# Mutating a minibinder along the edge of an esterase sheet

The site on this esterase poses a mixed chemical problem. An exposed β-strand offers backbone groups for hydrogen bonding, but its side chains include both charged and hydrophobic ones, and loops and a helix flank it. A binder has to meet all of these with one surface.

Target sequence: MPEVTIERTVEWYDTDAAGHQHHSVILRWAEAAEAELLRQHDVAWLFGRTPRVRHEVDYRSRLWFGEVCKTRFWVDRFGRTSLTFAFEVHGQNGLVANGSVVVVHAEPDQDKATPWPDEVVAALGGRS

Starting minibinder, 84 residues: MKILRITVFAERANPNGFPLEIVLNFPLESDIRDDLRGLLSQVFPDAGELKVTVEGPDGRTFTMTSEELDELLDRIIAAQRALR

Predicted complex (target, then binder):
Amino acid sequence: MPEVTIERTVEWYDTDAAGHQHHSVILRWAEAAEAELLRQHDVAWLFGRTPRVRHEVDYRSRLWFGEVCKTRFWVDRFGRTSLTFAFEVHGQNGLVANGSVVVVHAEPDQDKATPWPDEVVAALGGRS
Amino acid sequence: MKILRITVFAERANPNGFPLEIVLNFPLESDIRDDLRGLLSQVFPDAGELKVTVEGPDGRTFTMTSEELDELLDRIIAAQRALR
């Protein structure tokens, strides 16, 4: 299954005045990992054609300013008109968060999910 | 572990018109308020009314608006700080 790992550092603007993590940073890192996965598999042209329909995050522990984190992001399930990605975020003291992202294939003017093009199936799913 | 589950649903969350469901699971004692407003605006910039469902560790659920959620989160954070 296609997989990527990206590395990000918790920046000062990612924390509140008390040093607590911003929960949206996990979602932003998952989005960055998705983009990198698409780029590595030469399907970055999918940007704008994969509306998100579900996102789930299990928060496990806090992040702190300056913490270096790795987001492991992979294709968990490849459907005919949808993709389910899974991800894990690991900090310096173990698992920080994990979750999933579900996207569907739709051209910008479509209101229904449609089958993935053969190029995407070959790049991300391996079967049609 | 006691979990606070917050489900945010928008019926038309993107230009295509697909619905979006976001599920956030927090340990009960986490400080969950600080970036939730930013999250909702980034994910639902053009969505209409948001439906928020909060499920506590006992399985009880409450449906509320985003404004009511903000007020609830303020109370939760204040209560957690008072227990220190």

All structures and effects on binding described here were computed, not measured.

In the starting model, the binder's second strand paired with target residues V53 to Y59. Binder N16 and F18 met the loops at one end, and the binder's first helix lay near target H22, S24 and L27. Each mutant was made from, and compared with, the best design so far, called the baseline.

## 1. L20->I + V23->Y

Predicted affinity after L20->I + V23->Y stood far below that of the starting design, which remained the baseline. Binder L20 had rested against target R52, V53 and R54, while binder V23 paired with the backbone of target H55 and V57. The mutant could not be placed reliably. Branching at 20 or a bulky ring at 23 may have disturbed the strand pairing.

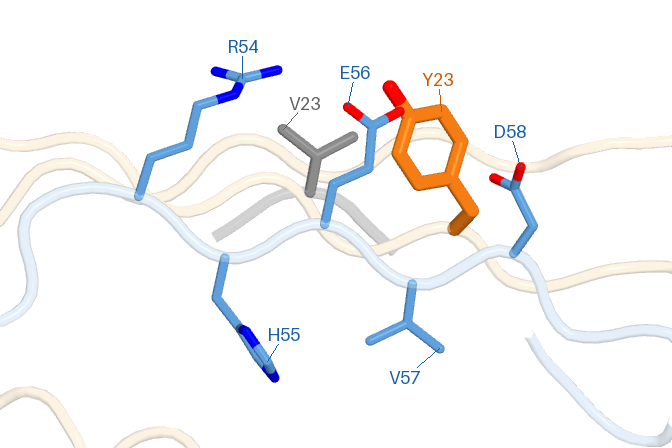
V23->Y overlaid on the earlier pose, with the old side chain gray, the new one orange and target R54 to D58 blue. Throughout, dashed lines are the polar contacts of just the one model drawn; some don't hold up in repeat predictions, and the text doesn't count them.

## 2. I22->L + S30->A

Following I22->L + S30->A, modelled binding was enhanced, and this mutant became the baseline. On the pairing strand, isoleucine had only grazed target H55, whereas leucine packed against it. Binder N16 also gained contact with target P51. Loop position 30 made no lasting contact in either form, so leucine's fit is the likelier cause, although it was not tested alone.

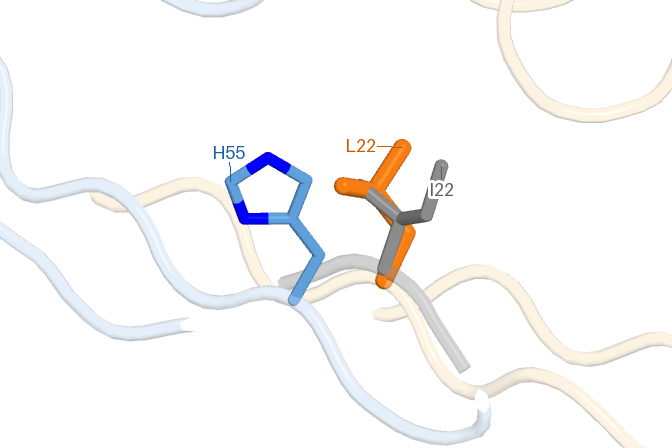
I22->L beside target H55.

## 3. D31->L

D31->L was computed to be equivalent to the baseline and was not kept. This loop residue only brushed target R62 in either form. Binder I32 gained packing against target H22 and R62, and binder D34 against target H23, but binder D35 lost its hydrogen bonds and packing with that histidine. These shifts may have cancelled.

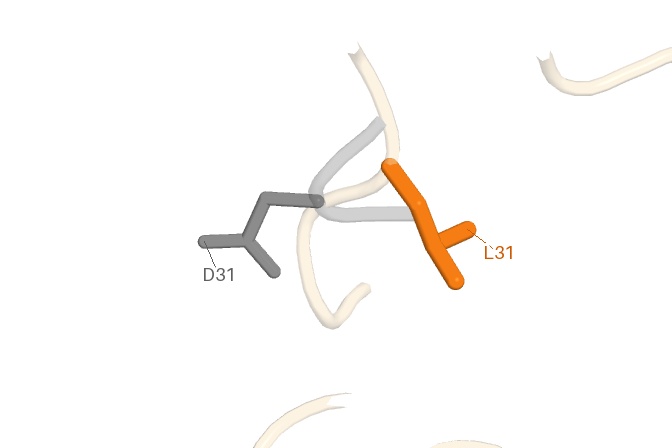
D31->L, with the old binder overlaid on the new pose and no target residue close enough to draw.

## 4. D34->P

With D34->P, the binder was expected to bind just as before, so the baseline stayed. Proline removed a first-helix charge near the like-charged target D16 and touched target H23, while binder D31 formed a salt bridge with target R62. Binder D35 again let go of target H23, possibly offsetting the gains.

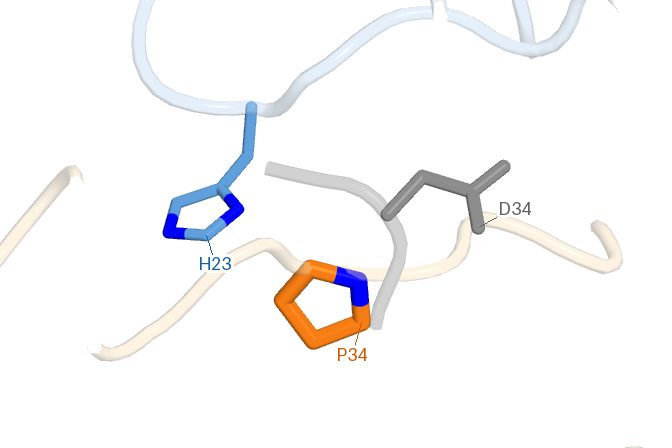
D34->P beside target H23, with the old binder overlaid on the new pose.

## 5. E21->N + F26->W

Predicted affinity after E21->N + F26->W fell below the baseline, and the pair was dropped. Asparagine preserved the strand's backbone pairing but lost the salt bridge to target R54. Farther along, phenylalanine had touched target H23 and Y59, while the larger tryptophan retained only H23. Either loss could have contributed.

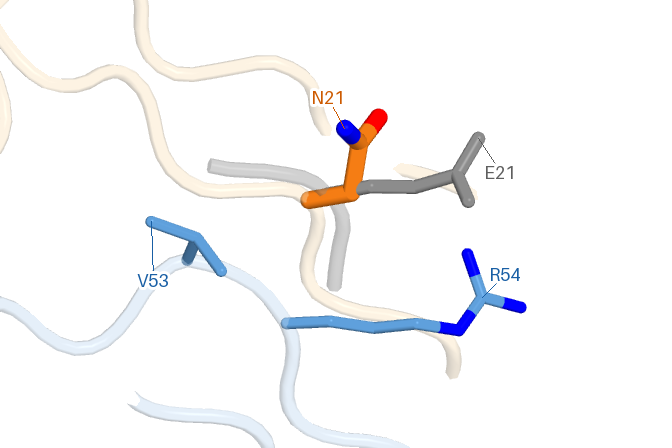
E21->N beside target V53 and R54.

## 6. T65->E

Following T65->E, computed binding improved, and the mutation was carried forward. Position 65, on the binder's fourth strand, had no persistent target contact before or after, and binder P27 lost its packing against target Y59. The contacts do not explain this gain.

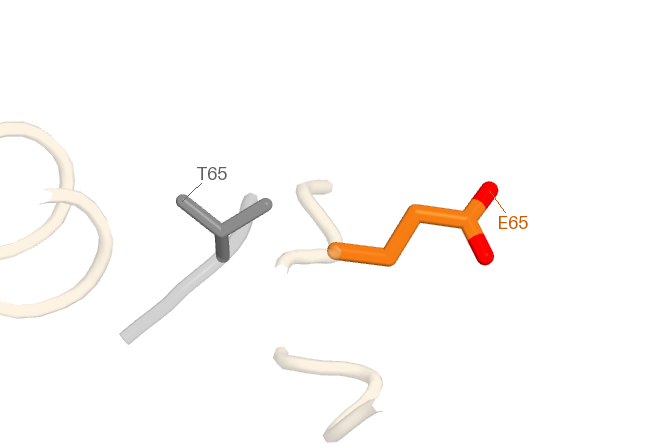
T65->E, with no target residue close enough to draw.

## 7. N16->Q + E67->P

Against the baseline, N16->Q + E67->P was predicted to be equivalent and was set aside. Binder N16 had hydrogen-bonded to the target loop backbone at E107, P108 and Q110. Glutamine kept the bonds to E107 and Q110 and packed against P108, suggesting that a longer amide can serve here. Binder position 67 stayed off the interface.

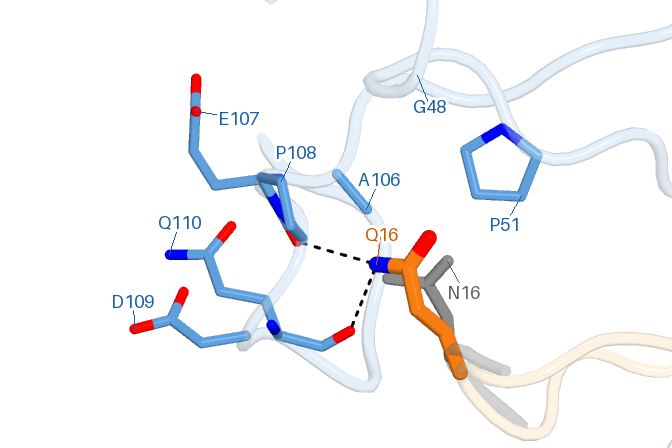
N16->Q with target P51 and A106 to Q110.

## 8. L24->F

With L24->F, the binder was predicted to hold the target less tightly, so leucine stayed. From the pairing strand, leucine had contacted target V57 and Y59, but phenylalanine reached only Y59. The flat, rigid ring probably fitted this hydrophobic patch less well than the smaller, forked chain.

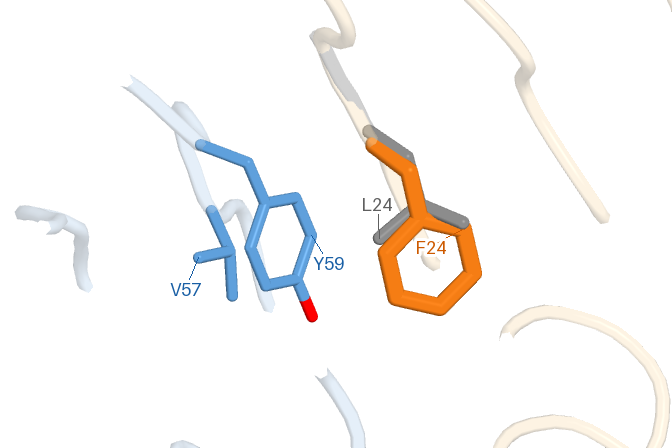
L24->F beside target V57 and Y59.

## 9. Q42->M + L69->V

Modelled affinity after Q42->M + L69->V stood level with the baseline, and neither was retained. In the binder's first helix, methionine settled against target L27 and R28, which glutamine had only skimmed. Position 69, in the second helix, did not engage the target. Binder N14 gained a hydrogen bond to the backbone of target R52 as binder N16 left target P51, with no evident net benefit.

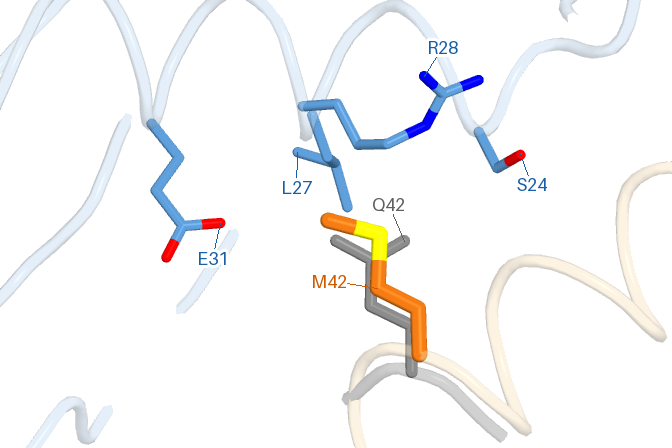
Q42->M with target S24, L27, R28 and E31.

## 10. A30->M + E68->Q

Following A30->M + E68->Q, predicted binding was unaltered, and the baseline held. Methionine reached from the binder loop to target H23 and R62, where alanine had no stable contact, while position 68 remained uninvolved. Nonpolar contact alone may be worth little against such polar side chains.

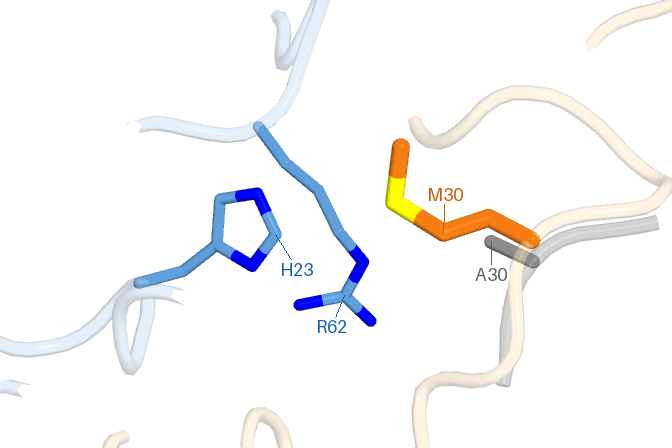
A30->M beside target H23 and R62.

## 11. F18->V + E21->Q

F18->V + E21->Q was computed to bind more weakly than the baseline and was discarded. Binder F18 had nestled among target P51, V53, V104, A106 and D111 to A113. Valine reached only P51 and D111, and binder N16 lost its bond to target E107. Glutamine at 21 replaced the salt bridge to target R54 with a hydrogen bond. An underfilled pocket is a plausible cause, though the mutations were not separated.

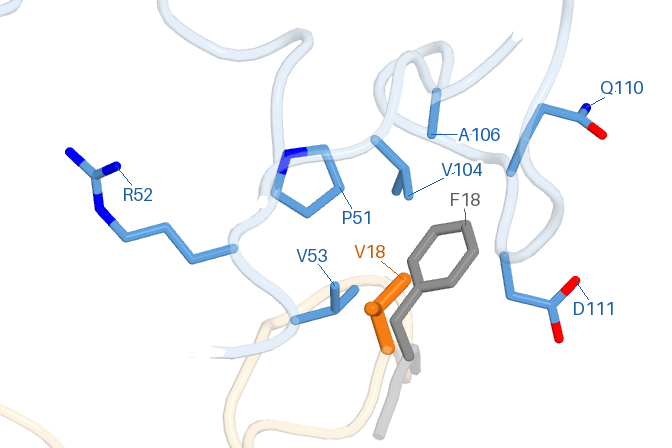
F18->V with target P51, V53, V104, A106 and D111.

## 12. E21->R + N25->V

With E21->R + N25->V, the binder was expected to bind much as before, and the pair was not adopted. Arginine put a like charge beside target R54, valine gave up a hydrogen bond to target D58, and binder R5 lost its salt bridge to target E56. Both mutated positions kept their backbone pairing, which apparently mattered more. This hints that the losses in mutants 5 and 11 owed more to positions 26 and 18 than to 21.

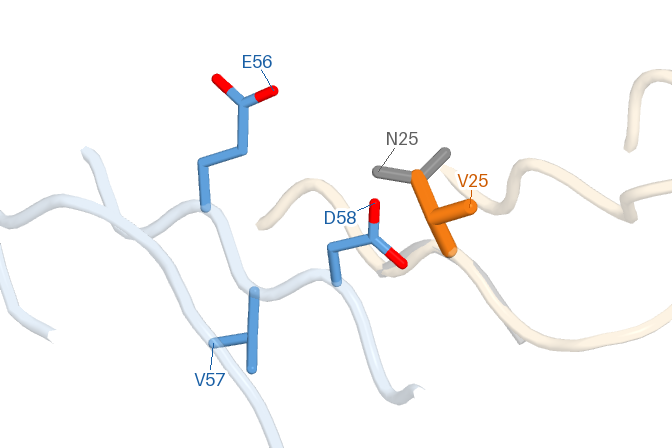
N25->V beside target E56, V57 and D58.

## 13. F18->Y

Predicted affinity after F18->Y stood below the baseline, so phenylalanine remained. Tyrosine hydrogen-bonded to the target backbone at D111, K112 and A113 but lost packing against target V53 and A113, and binder N16 lost its bond to target Q110. The new bonds may not have repaid the cost of burying a hydroxyl and unsettling the binder loop.

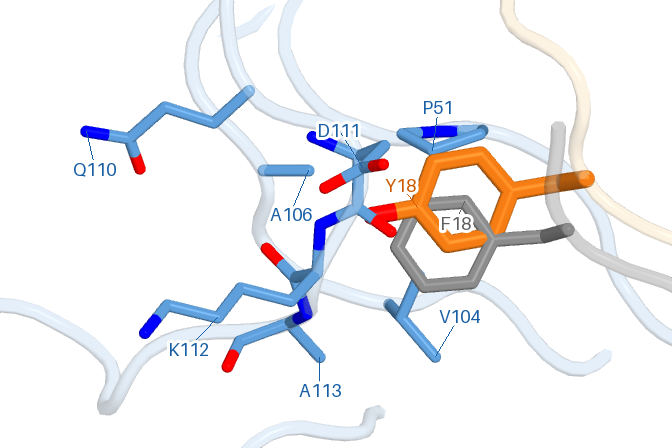
F18->Y with target P51, V104, A106 and Q110 to A113.

## 14. A30->E + L39->I

Following A30->E + L39->I, modelled binding was enhanced, and both entered the baseline. Glutamate packed against and hydrogen-bonded to target H23, and formed a salt bridge with target R62. In the first helix, isoleucine kept contact with target H23, S24 and Y59 but lost L27, while binder D34 gained a backbone hydrogen bond to target H22. Methionine at 30 had reached the same partners as glutamate without benefit, so polar complementarity is a reasonable explanation, but L39->I may have contributed.

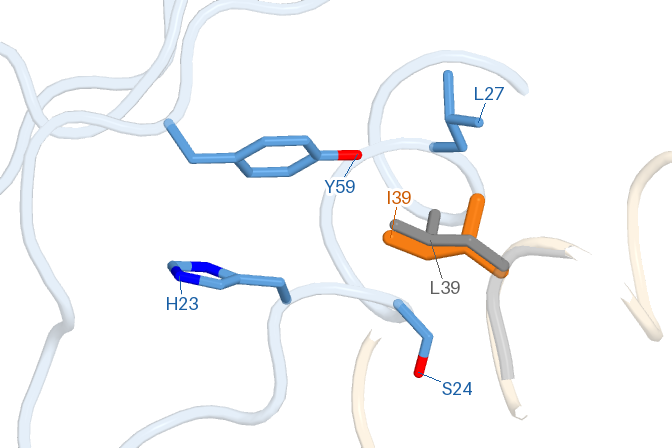
L39->I with target H23, S24, L27 and Y59.

## 15. F18->M + V23->I

Against the baseline, F18->M + V23->I was predicted to be equivalent and was not carried forward. Methionine still touched target P51, V104, D111 and K112, though no longer V53, A106 or A113. Isoleucine preserved strand pairing and added packing against target R54. A long nonpolar chain may suffice in the pocket, or isoleucine may have compensated for a loss there.

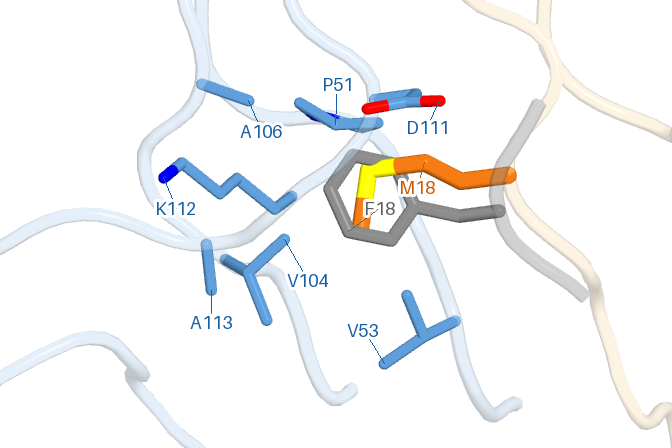
F18->M with target P51, V53, V104, A106 and D111 to A113.

## 16. R5->W + L24->E

With R5->W + L24->E, the binder was predicted to bind far less tightly, and the baseline was unchanged. No dependable binding geometry emerged. The mutations removed the first-strand arginine that bridged to target E56 and put a charge where leucine had covered target V57 and Y59. Burying a carboxylate there would probably be costly, but neither mutation was tested alone.

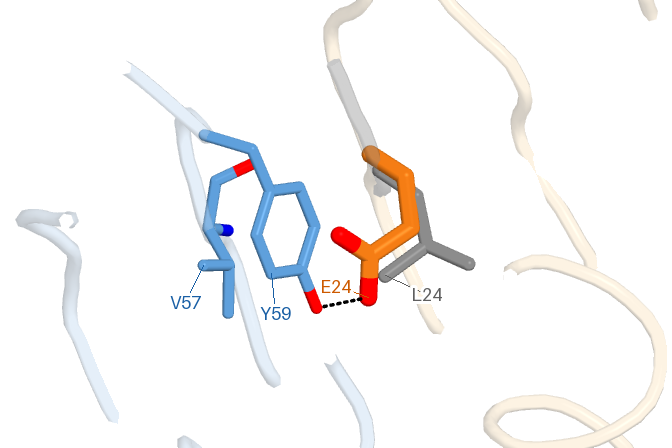
L24->E beside target V57 and Y59.

## The best design and what the target favors

Mutant 14 was the best overall. It carried I22->L + S30->E + L39->I + T65->E, with position 30 passing through alanine, and its predicted binding was far better than that of the start.

Final sequence: MKILRITVFAERANPNGFPLELVLNFPLEEDIRDDLRGILSQVFPDAGELKVTVEGPDGRTFTMESEELDELLDRIIAAQRALR

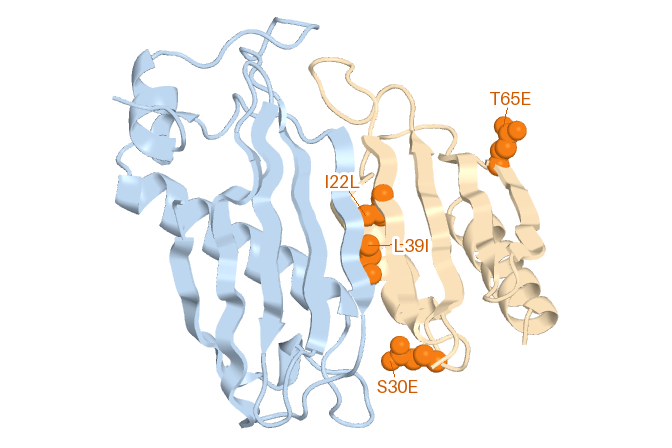
The final complex, with the target pale blue, the binder pale orange and side chains that differ from the start as orange spheres.

The predictions favor a binder strand whose positions 21, 23 and 25 pair with the backbone of target V53 to Y59, with some latitude in the side chains at 21 and 25. They favor leucine at 22 against target H55, leucine at 24 against target V57 and Y59, and probably leucine at 20 and phenylalanine at 26.

At one end of this strand, the models prefer an amide at binder position 16 for the target's loop backbone and a large nonpolar residue at 18, with phenylalanine best supported. At the other, they favor glutamate at 30, facing target H23 and R62, together with isoleucine at 39. Glutamate at 65 is also favored, for no visible reason.

The predictions argue against tyrosine or probably a small residue at binder position 18, and against phenylalanine or probably a charge at 24. Bulkier rings at 23 and 26 also warrant caution, although both were seen only alongside another mutation.